User: The target is a DUF523 domain-containing protein.

Target sequence: MRSKKIILTSHCILNQNSVVESLARAKGAFGFVKDLVESGVGIIQLPCPEFRFLGITRKPMEKADYDNPEYRKLCQKLFMPVLEDLLVYIENGYEFCGIIGINQSPTCSISGNRGVFMEEIFKLLSSKGIEPKYFEVPEDYNDEKDSAKLFDKIKNTLGL

Starting binder sequence: NDEFLRRGYRKYRELLDRKDELDADPDELEFLFRKFERKLERLRDEYADDEDALEREERRSVEFFEDQMRNIAEELEERRRERQ

Structure prediction before any mutation:
């Protein structure tokens, strides 16, 4: 019955209400989340360090504005419960399919200039011998036009 | 060459000119415009050898930016109405 497949997603993929208002791209979850649910993969939503650190009225900022020891310590603290659970899944033969992040995000980008949260996440995973696959929602993703095409790419990249 | 950049600038300018009416944050609008500008620069580097793909991606980017500016304006207009 259970798929035994797990993914991690950046917080805002399931909840666009948490993003800087001018950067929001959907009313709630991105449209492709429906397809993720239908695929049977278990979705673990990451907390949002930006929301926790600066709240709902924050302005858009660059990675340099977030890159400080206090923010990095928060990122580690927020990921630790997720890591503990993830290790239990992996130890019991569950497949960790990967992480869905946000391209060009100061916190949640994975490729290129990696966001601060993802830097801390990947360091902790690497310390446990885990090198996950990943996918990123494009910087210019339009939820009304691109949702189906994006899911096809996610499925292929993460093996769903 | 710079037509997509000028198109985006015009849309950004239209909203910026209404900043006092809508209580918009000009620094936030400028940040978003510069982000769009940098996206066009990255596209030109990425698609330097494929003019058709470059045009498609630039058009996609300016349309995304125009939608972003429109959505911001609509949200600010709604807030103004709600304060009345």
């Amino acid at each position: 019955m259970r798929s035994k497949k797990i993914i991690l997603t950046s917080h805002c993929i399931l909840n666009q209400n948490s993003v800087v208002e001018s950067l929001a791209r959907a009313k709630g979850a991105f449209g492709f989340v429906k397809d993720l649910v239908e695929s049977g993969v278990g979705i673990i939503q990451l907390p949002c360090p930006e929301f926790r650190f600066l709240g709902i009225t924050r302005k858009p900022m660059e990675k340099a504005d977030y890159d400080n020891p206090e923010y990095r310590k928060l990122c580690q603290k927020l990921f630790m419960p997720v890591l503990e659970d993830l290790l239990v899944y992996i130890e019991n033969g569950y497949e960790f399919c990967g992480i869905i992040g946000i391209n060009q995000s100061p916190t949640c980008s994975i490729s290129g200039n990696r966001g601060v949260f993802m830097e801390e996440i990947f360091k902790l995973l690497s310390s446990k011998g885990i090198e996950p696959k990943y996918f990123e929602v494009p910087e210019d993703y339009n939820d009304e036009k691109d949702s189906a095409k994006l899911f096809d790419k996610i499925k292929n990249t993460l093996g769903l | 060459n710079d037509e997509f950049l000028r198109r985006g600038y015009r849309k950004y300018r239209e909203l910026l000119d209404r900043k006092d009416e809508l209580d918009a944050d000009p620094d936030e609008l400028e940040f978003l415009f510069r982000k769009f500008e940098r996206k066009l620069e990255r596209l030109r580097d990425e698609y330097a050898d494929d003019e058709d793909a470059l045009e498609r991606e630039e058009r996609r980017s300016v349309e995304f930016f125009e939608d972003q500016m429109r959505n911001i304006a609509e949200e600010l207009e709604e807030r103004r109405r709600e304060r009345q």

All structures and effects described here are computed predictions, not measurements, and may not reflect real binding.

With the starting binder as the reference, does its Phe31→Ile + Glu57→Tyr + Asp67→Gly variant bind the target less or more avidly?

Reply: Far less avidly, by prediction. In the reference, Phe31 lies against the target's Pro60, Met61 and Glu62, Glu57 sits near the like-charged target Asp140, and Asp67 grazes target Asn142. The variant cannot be placed reliably, so its contacts are unknown. Losing the aromatic ring or loosening the third helix with glycine could each contribute.

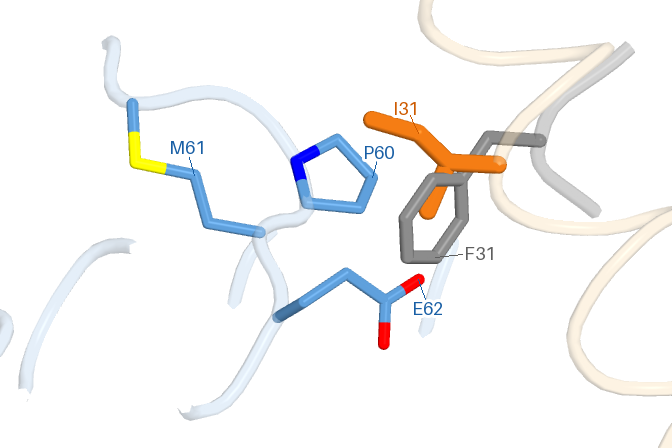
Phe31→Ile beside target Pro60, Met61 and Glu62, with the old side chain gray, the new one orange and target residues blue. Throughout, dashed lines are the polar contacts of just the one model drawn; the discussion ignores those that don't recur across predictions.

User: Assume Asp27→Gly + Glu28→Val + Gln68→Arg is introduced. Is binding predicted to drop?

Reply: No, it is predicted to stay about level, and the reference stands. Position 27 has no stable contact either way. Val28 still touches target Pro60 but loses glutamate's hydrogen bond to target Ser22. Arg68 turns a glancing contact into packing and a backbone hydrogen bond with target Leu23, though it nears the target's positive Arg25. Gains and losses may cancel.

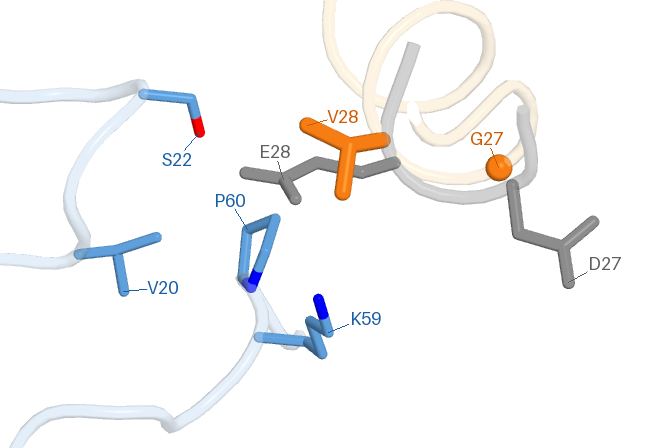
Glu28→Val and Asp27→Gly with target Val20, Ser22, Lys59 and Pro60.

User: What is the net effect on binding of Lys39→Arg + Ser61→Tyr + Gln68→Leu?

Reply: A large predicted loss. Binder Arg39 and Lys35 gain salt bridges to target Glu139, Tyr61 newly reaches target Glu139 and Asp140, and Leu68 only brushes target Ser22. However, binder Arg42 loses target Gln104 and Glu139, and binder Phe64 leaves target Arg25. The new contacts may displace more valuable ones.

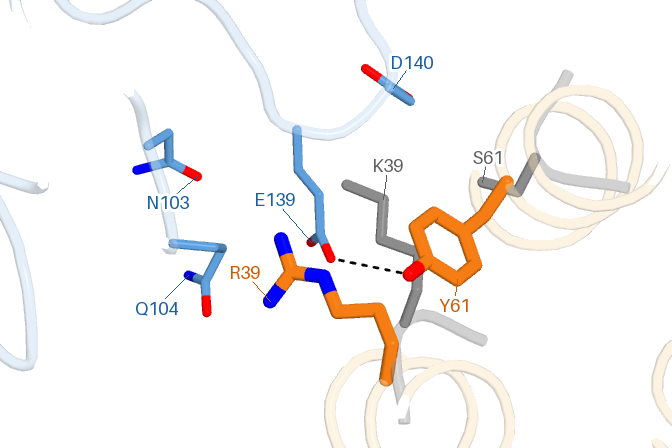
Ser61→Tyr and Lys39→Arg with target Asn103, Gln104, Glu139 and Asp140.

User: Does Glu28→Asn + Phe31→Val + Phe64→Asn bind less or more avidly than the reference?

Reply: Much less avidly, the prediction says. The original side chains cover a broad area of the target: Glu28 meets Ser22 and Pro60, Phe31 spans Pro60 to Glu62, and Phe64 rests on Arg25 and Asp140. No dependable arrangement emerges for the variant. Removing two aromatic rings plausibly costs too much packing, although no mutation is isolated here.

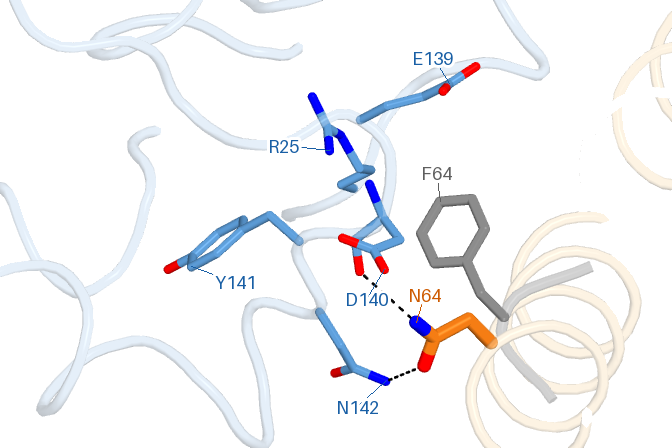
Phe64→Asn with target Arg25, Asp140, Tyr141 and Asn142.

User: Suppose Glu75→Arg is introduced. Is binding expected to drop?

Reply: No, it is expected to rise, and this design becomes the reference. Glu75, on the binder's third helix, holds a negative charge close to target Glu21. Arginine instead lies along that glutamate and forms a salt bridge with it. The benefit may come from ending the repulsion, from the new contacts, or both.

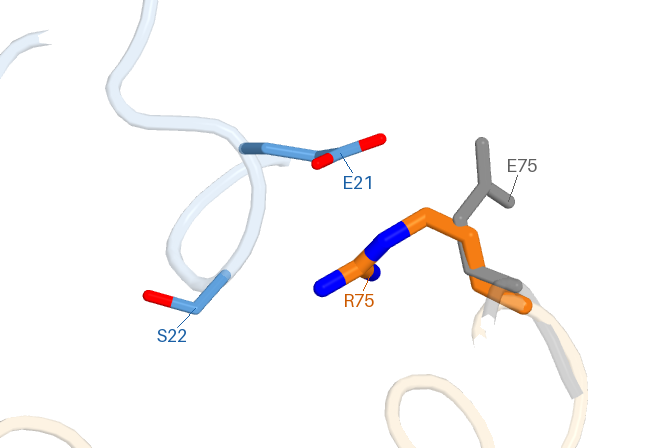
Glu75→Arg with target Glu21 and Ser22.

User: What is the net effect of altering the reference with Arg60→Leu + Arg75→Tyr + Arg79→Asp?

Reply: A net loss in predicted binding. Binder Arg60 forms salt bridges with target Asp140 and Asp146 and hydrogen-bonds to the Asp140 backbone, whereas leucine makes no lasting contact. Tyr75 still touches target Glu21, but the salt bridges to it from positions 75 and 79 both disappear. Lost charge pairing at two acidic sites is the likely cause.

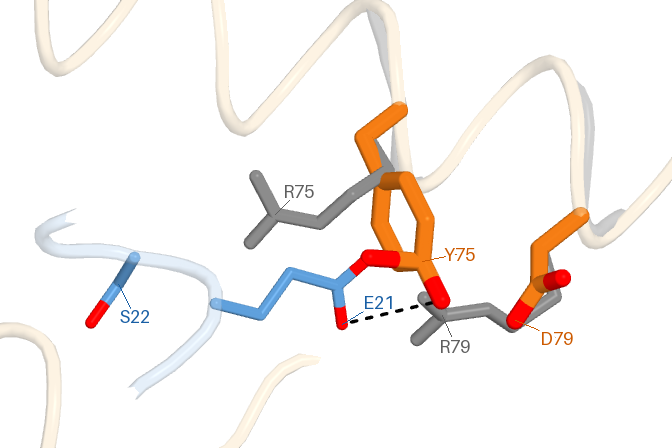
Arg75→Tyr and Arg79→Asp with target Glu21 and Ser22.

User: Does the Lys39→His design bind less or more avidly?

Reply: More avidly, as modelled, so it is the new reference. Lys39, on the second helix, forms a salt bridge with target Glu139. Histidine trades that for packing against both target Glu139 and Asp140, while binder Arg60 stops packing on Asp140. A compact ring seems to fit here better than a long, charged chain.

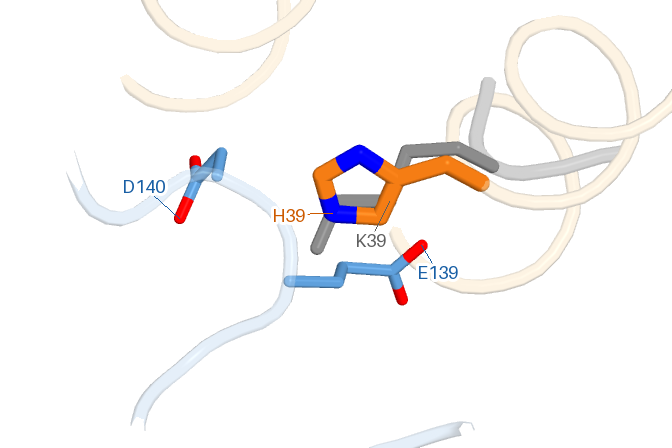
Lys39→His with target Glu139 and Asp140.

User: Assume Leu32→Phe is introduced. Is binding predicted to drop?

Reply: No, it is predicted to hold roughly steady, and the reference keeps leucine. Leu32 touches target Leu23, and the larger ring also reaches target Ser22 and Pro60. Two hydrogen bonds vanish, though: binder Glu28 to target Ser22, and binder Arg75 to the target Glu21 backbone. That may offset the extra packing.

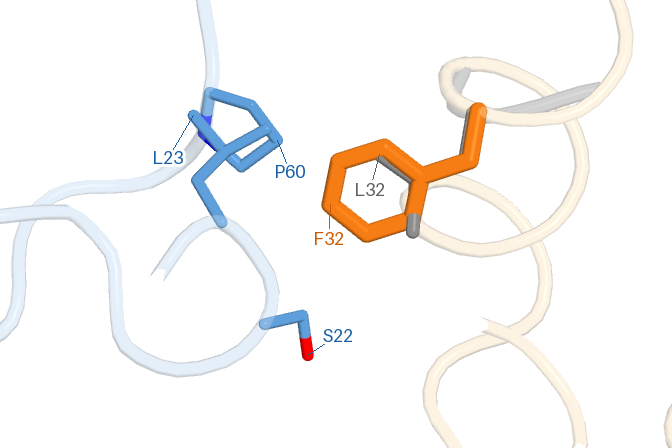
Leu32→Phe with target Ser22, Leu23 and Pro60.

User: What net effect does Glu28→Gln have on binding?

Reply: A computed net loss. Glu28 hydrogen-bonds to target Ser22 and pairs with the charge of target Lys59. Glutamine, similar in size but neutral, merely rests against the target's Lys59 and Pro60. The polar contacts appear useful, and the earlier Val28 design may stay level because its other mutations compensate.

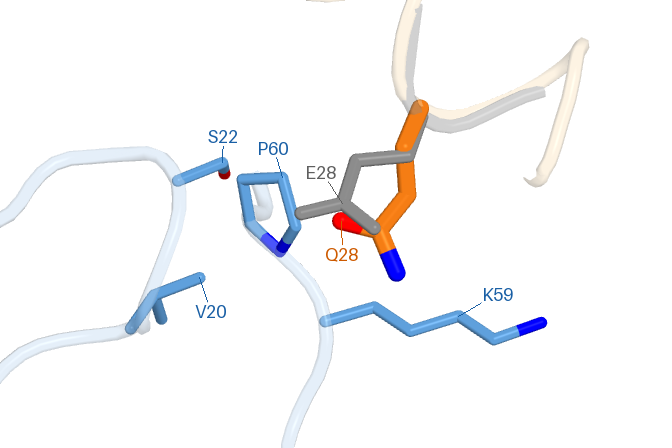
Glu28→Gln with target Val20, Ser22, Lys59 and Pro60.

User: Does Arg42→Tyr bind less or more avidly than the reference?

Reply: Far less avidly, according to the prediction. Arg42, on the second helix, packs against and hydrogen-bonds to target Gln104 and forms a salt bridge with target Glu139. Tyrosine holds on to neither. Binder His39 gains hydrogen bonds to target Glu139 and Asp140, but these apparently cannot replace arginine's reach and charge.

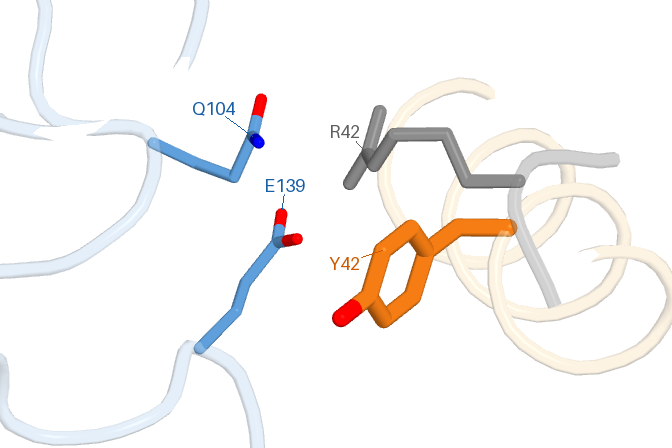
Arg42→Tyr with target Gln104 and Glu139.

User: If His39→Glu is introduced, is binding expected to drop?

Reply: Yes, it is expected to drop sharply. Histidine's packing on target Glu139 and Asp140 gives way to a negative charge beside Glu139. Binder Arg42 also loses its salt bridge to that residue and its packing on target Gln104, suggesting that the mismatched charge disturbs neighbouring contacts too.

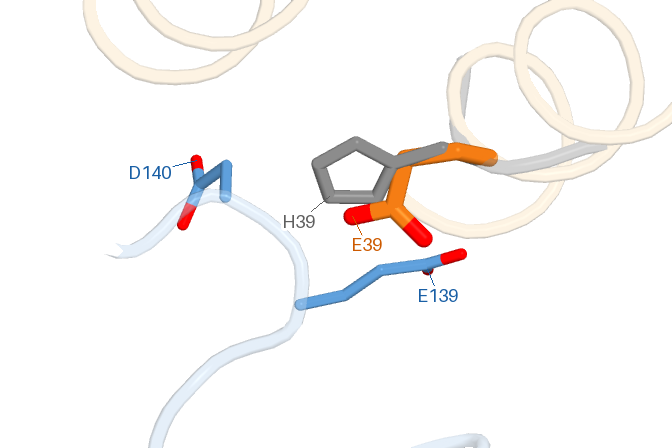
His39→Glu with target Glu139 and Asp140.

User: What is the net effect on binding of Leu32→Arg?

Reply: A large net loss is predicted. Arginine keeps the contact with target Leu23 and adds a hydrogen bond to target Ser22. Yet binder Gln68 and Arg75 lose hydrogen bonds to the target backbone at Ser22 and Glu21, and binder Lys35 loses its salt bridge to target Glu139. A charge is probably hard to accommodate against the nonpolar Leu23.

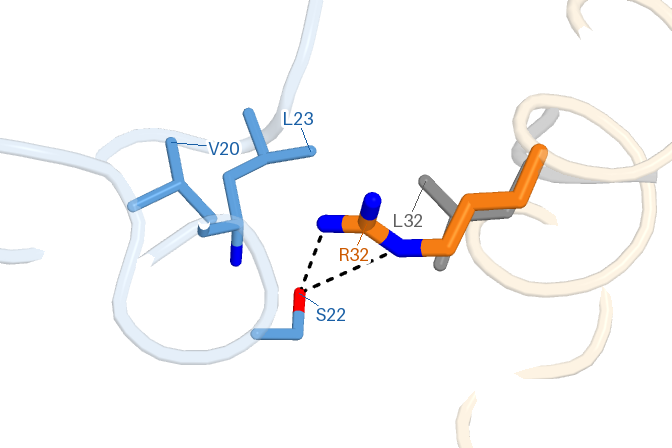
Leu32→Arg with target Val20, Ser22 and Leu23.

User: Does Phe31→Glu + Arg60→Met + Gln68→Asn bind less or more avidly?

Reply: Much less avidly in the prediction, which finds no trustworthy placement for it. The mutations replace the ring lying on target Pro60 to Glu62, the charge paired with target Asp140 and Asp146, and the glutamine bonded to the target Ser22 backbone. Their individual costs cannot be separated.

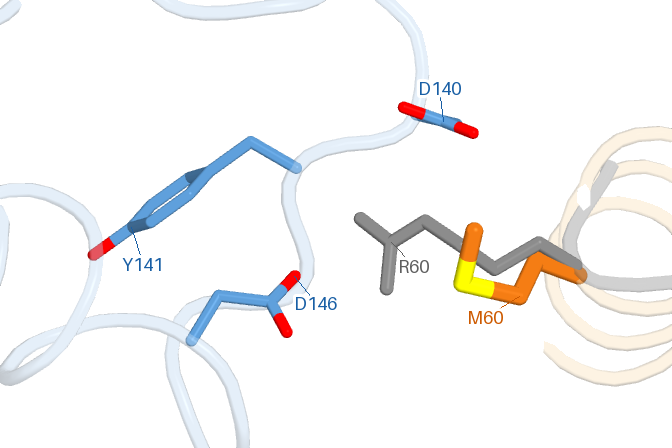
Arg60→Met, with the variant laid onto the reference's pose, beside target Asp140, Tyr141 and Asp146.

User: Assume Leu32→Ile + Ser61→Ala + Arg75→Met is introduced. Is binding predicted to drop?

Reply: No, it is predicted to rise, and all three mutations enter the reference. Ile32 still meets target Leu23, and Ala61, like serine, only skims target Asp140. Met75 lies against target Glu21 without arginine's salt bridge or hydrogen bond. Binder Arg60 regains packing on Asp140, while binder Lys35 and Gln68 each lose a polar contact. These contacts do not readily explain the gain. Alanine's preference for helices might help, but no single mutation can be credited.

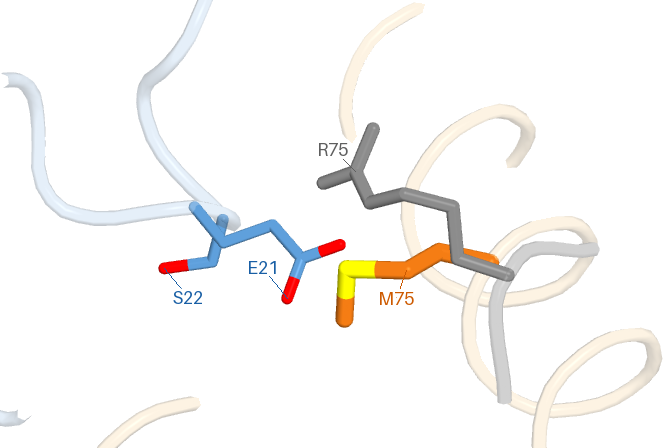
Arg75→Met with target Glu21 and Ser22.

User: What is the net effect of Phe31→Val alone?

Reply: A net loss in modelled binding. Phenylalanine covers target Pro60, Met61 and Glu62, while valine reaches only Pro60. Contacts appear elsewhere, including a salt bridge from binder Lys35 to target Glu62, but this stretch of target loop seems to need the ring's broad surface.

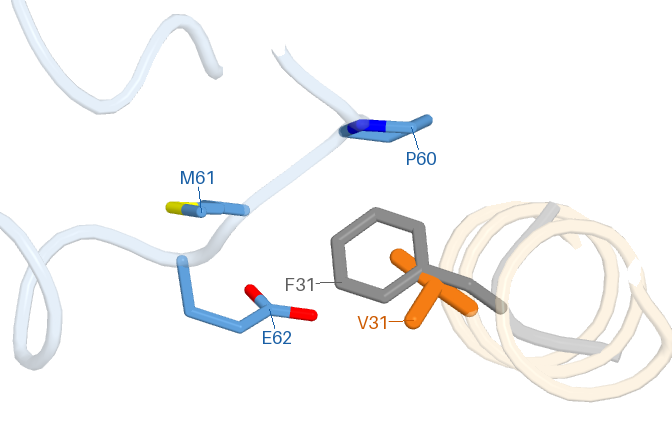
Phe31→Val with target Pro60, Met61 and Glu62.

User: Does Arg42→Leu + Arg60→Tyr + Gln68→His bind less or more avidly than the reference?

Reply: Less avidly, as computed. Leu42 retains packing on target Gln104, Tyr60 touches target Asp140 and hydrogen-bonds to target Asp146, and His68 gains a hydrogen bond to the target Ser22 backbone. Binder His39 and Phe64 add contacts as well. Still, the arginines' salt bridges to target Glu139, Asp140 and Asp146 are gone, which probably outweighs those gains.

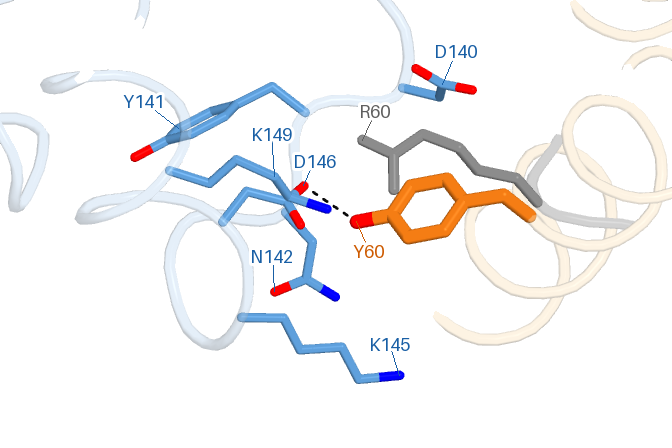
Arg60→Tyr with target Asp140, Tyr141, Asn142 and Asp146.

User: Suppose His39→Lys is introduced. Is binding expected to drop?

Reply: Yes, it is expected to drop, so histidine stays. Lysine restores the salt bridge to target Glu139 but gives up the packing on target Glu139 and Asp140. This mirrors the earlier swap in the other direction and supports the idea that fit matters more here than a positive charge.

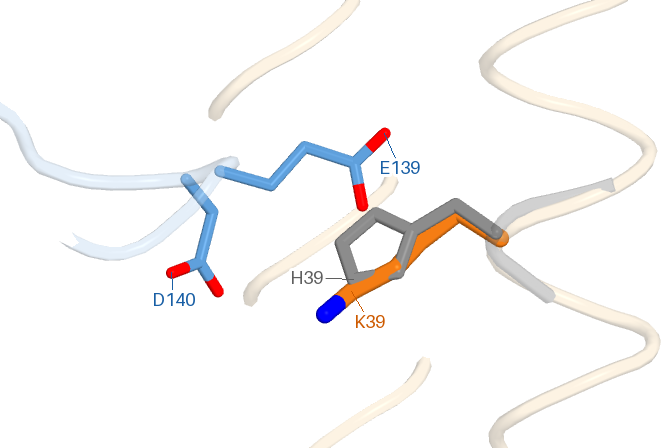
His39→Lys with target Glu139 and Asp140.

User: What is the net effect on binding of Arg13→Met + Val62→Leu + Arg80→Leu?

Reply: Essentially none is predicted, and the reference is unchanged. Position 13 lies on the binder's first helix, and positions 62 and 80 on its third. None has a persistent target contact before or after, which probably explains the tolerance.

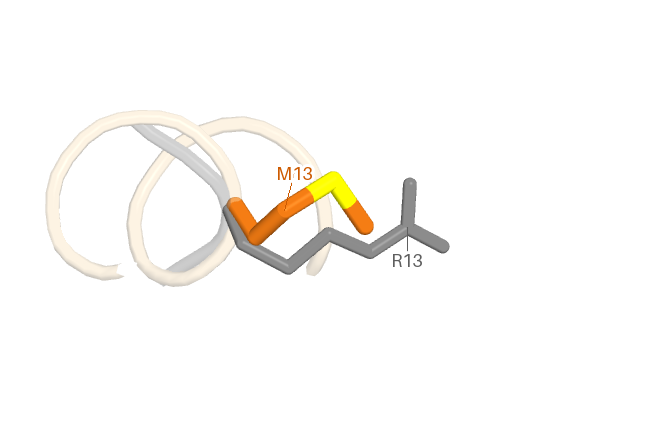
Arg13→Met, with no target residue close enough to be drawn.

User: Which design is best overall?

Reply: The one carrying Leu32→Ile + Lys39→His + Ser61→Ala + Glu75→Met relative to the start. It is predicted to bind far better than the starting binder, and its interface is modelled with confidence.

Its sequence: NDEFLRRGYRKYRELLDRKDELDADPDELEFIFRKFERHLERLRDEYADDEDALEREERRAVEFFEDQMRNIAEMLEERRRERQ

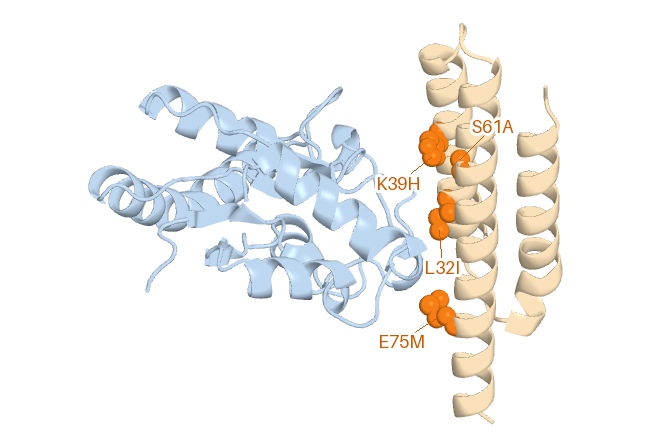
The whole final complex, with the target pale blue, the binder pale orange and side chains that differ from the start as orange spheres.

User: What does this target want from a binder?

Reply: The predictions favor charge matching and close packing, mainly along the binder's second and third helices. At the target's acidic Glu139, Asp140 and Asp146, they favor arginines at binder positions 42 and 60, with histidine rather than lysine at 39. Binder Phe64 lies nearby on target Arg25, Asp140 and Tyr141, although positions 60 and 64 are never changed alone.

Along the target loop from Lys59 to Glu62, they favor a broad aromatic side chain at binder position 31 and glutamate at 28, flanked by salt bridges from binder Asp25 and Arg38. Position 32 suits a hydrophobic residue against target Leu23. Facing target Glu21, methionine or arginine serves at position 75, with binder Arg79 supplying a salt bridge.

The predictions argue against acidic residues at binder positions 39 and 75, arginine at 32, a small side chain at 31, and any new contact that costs Arg42 its hold on the target.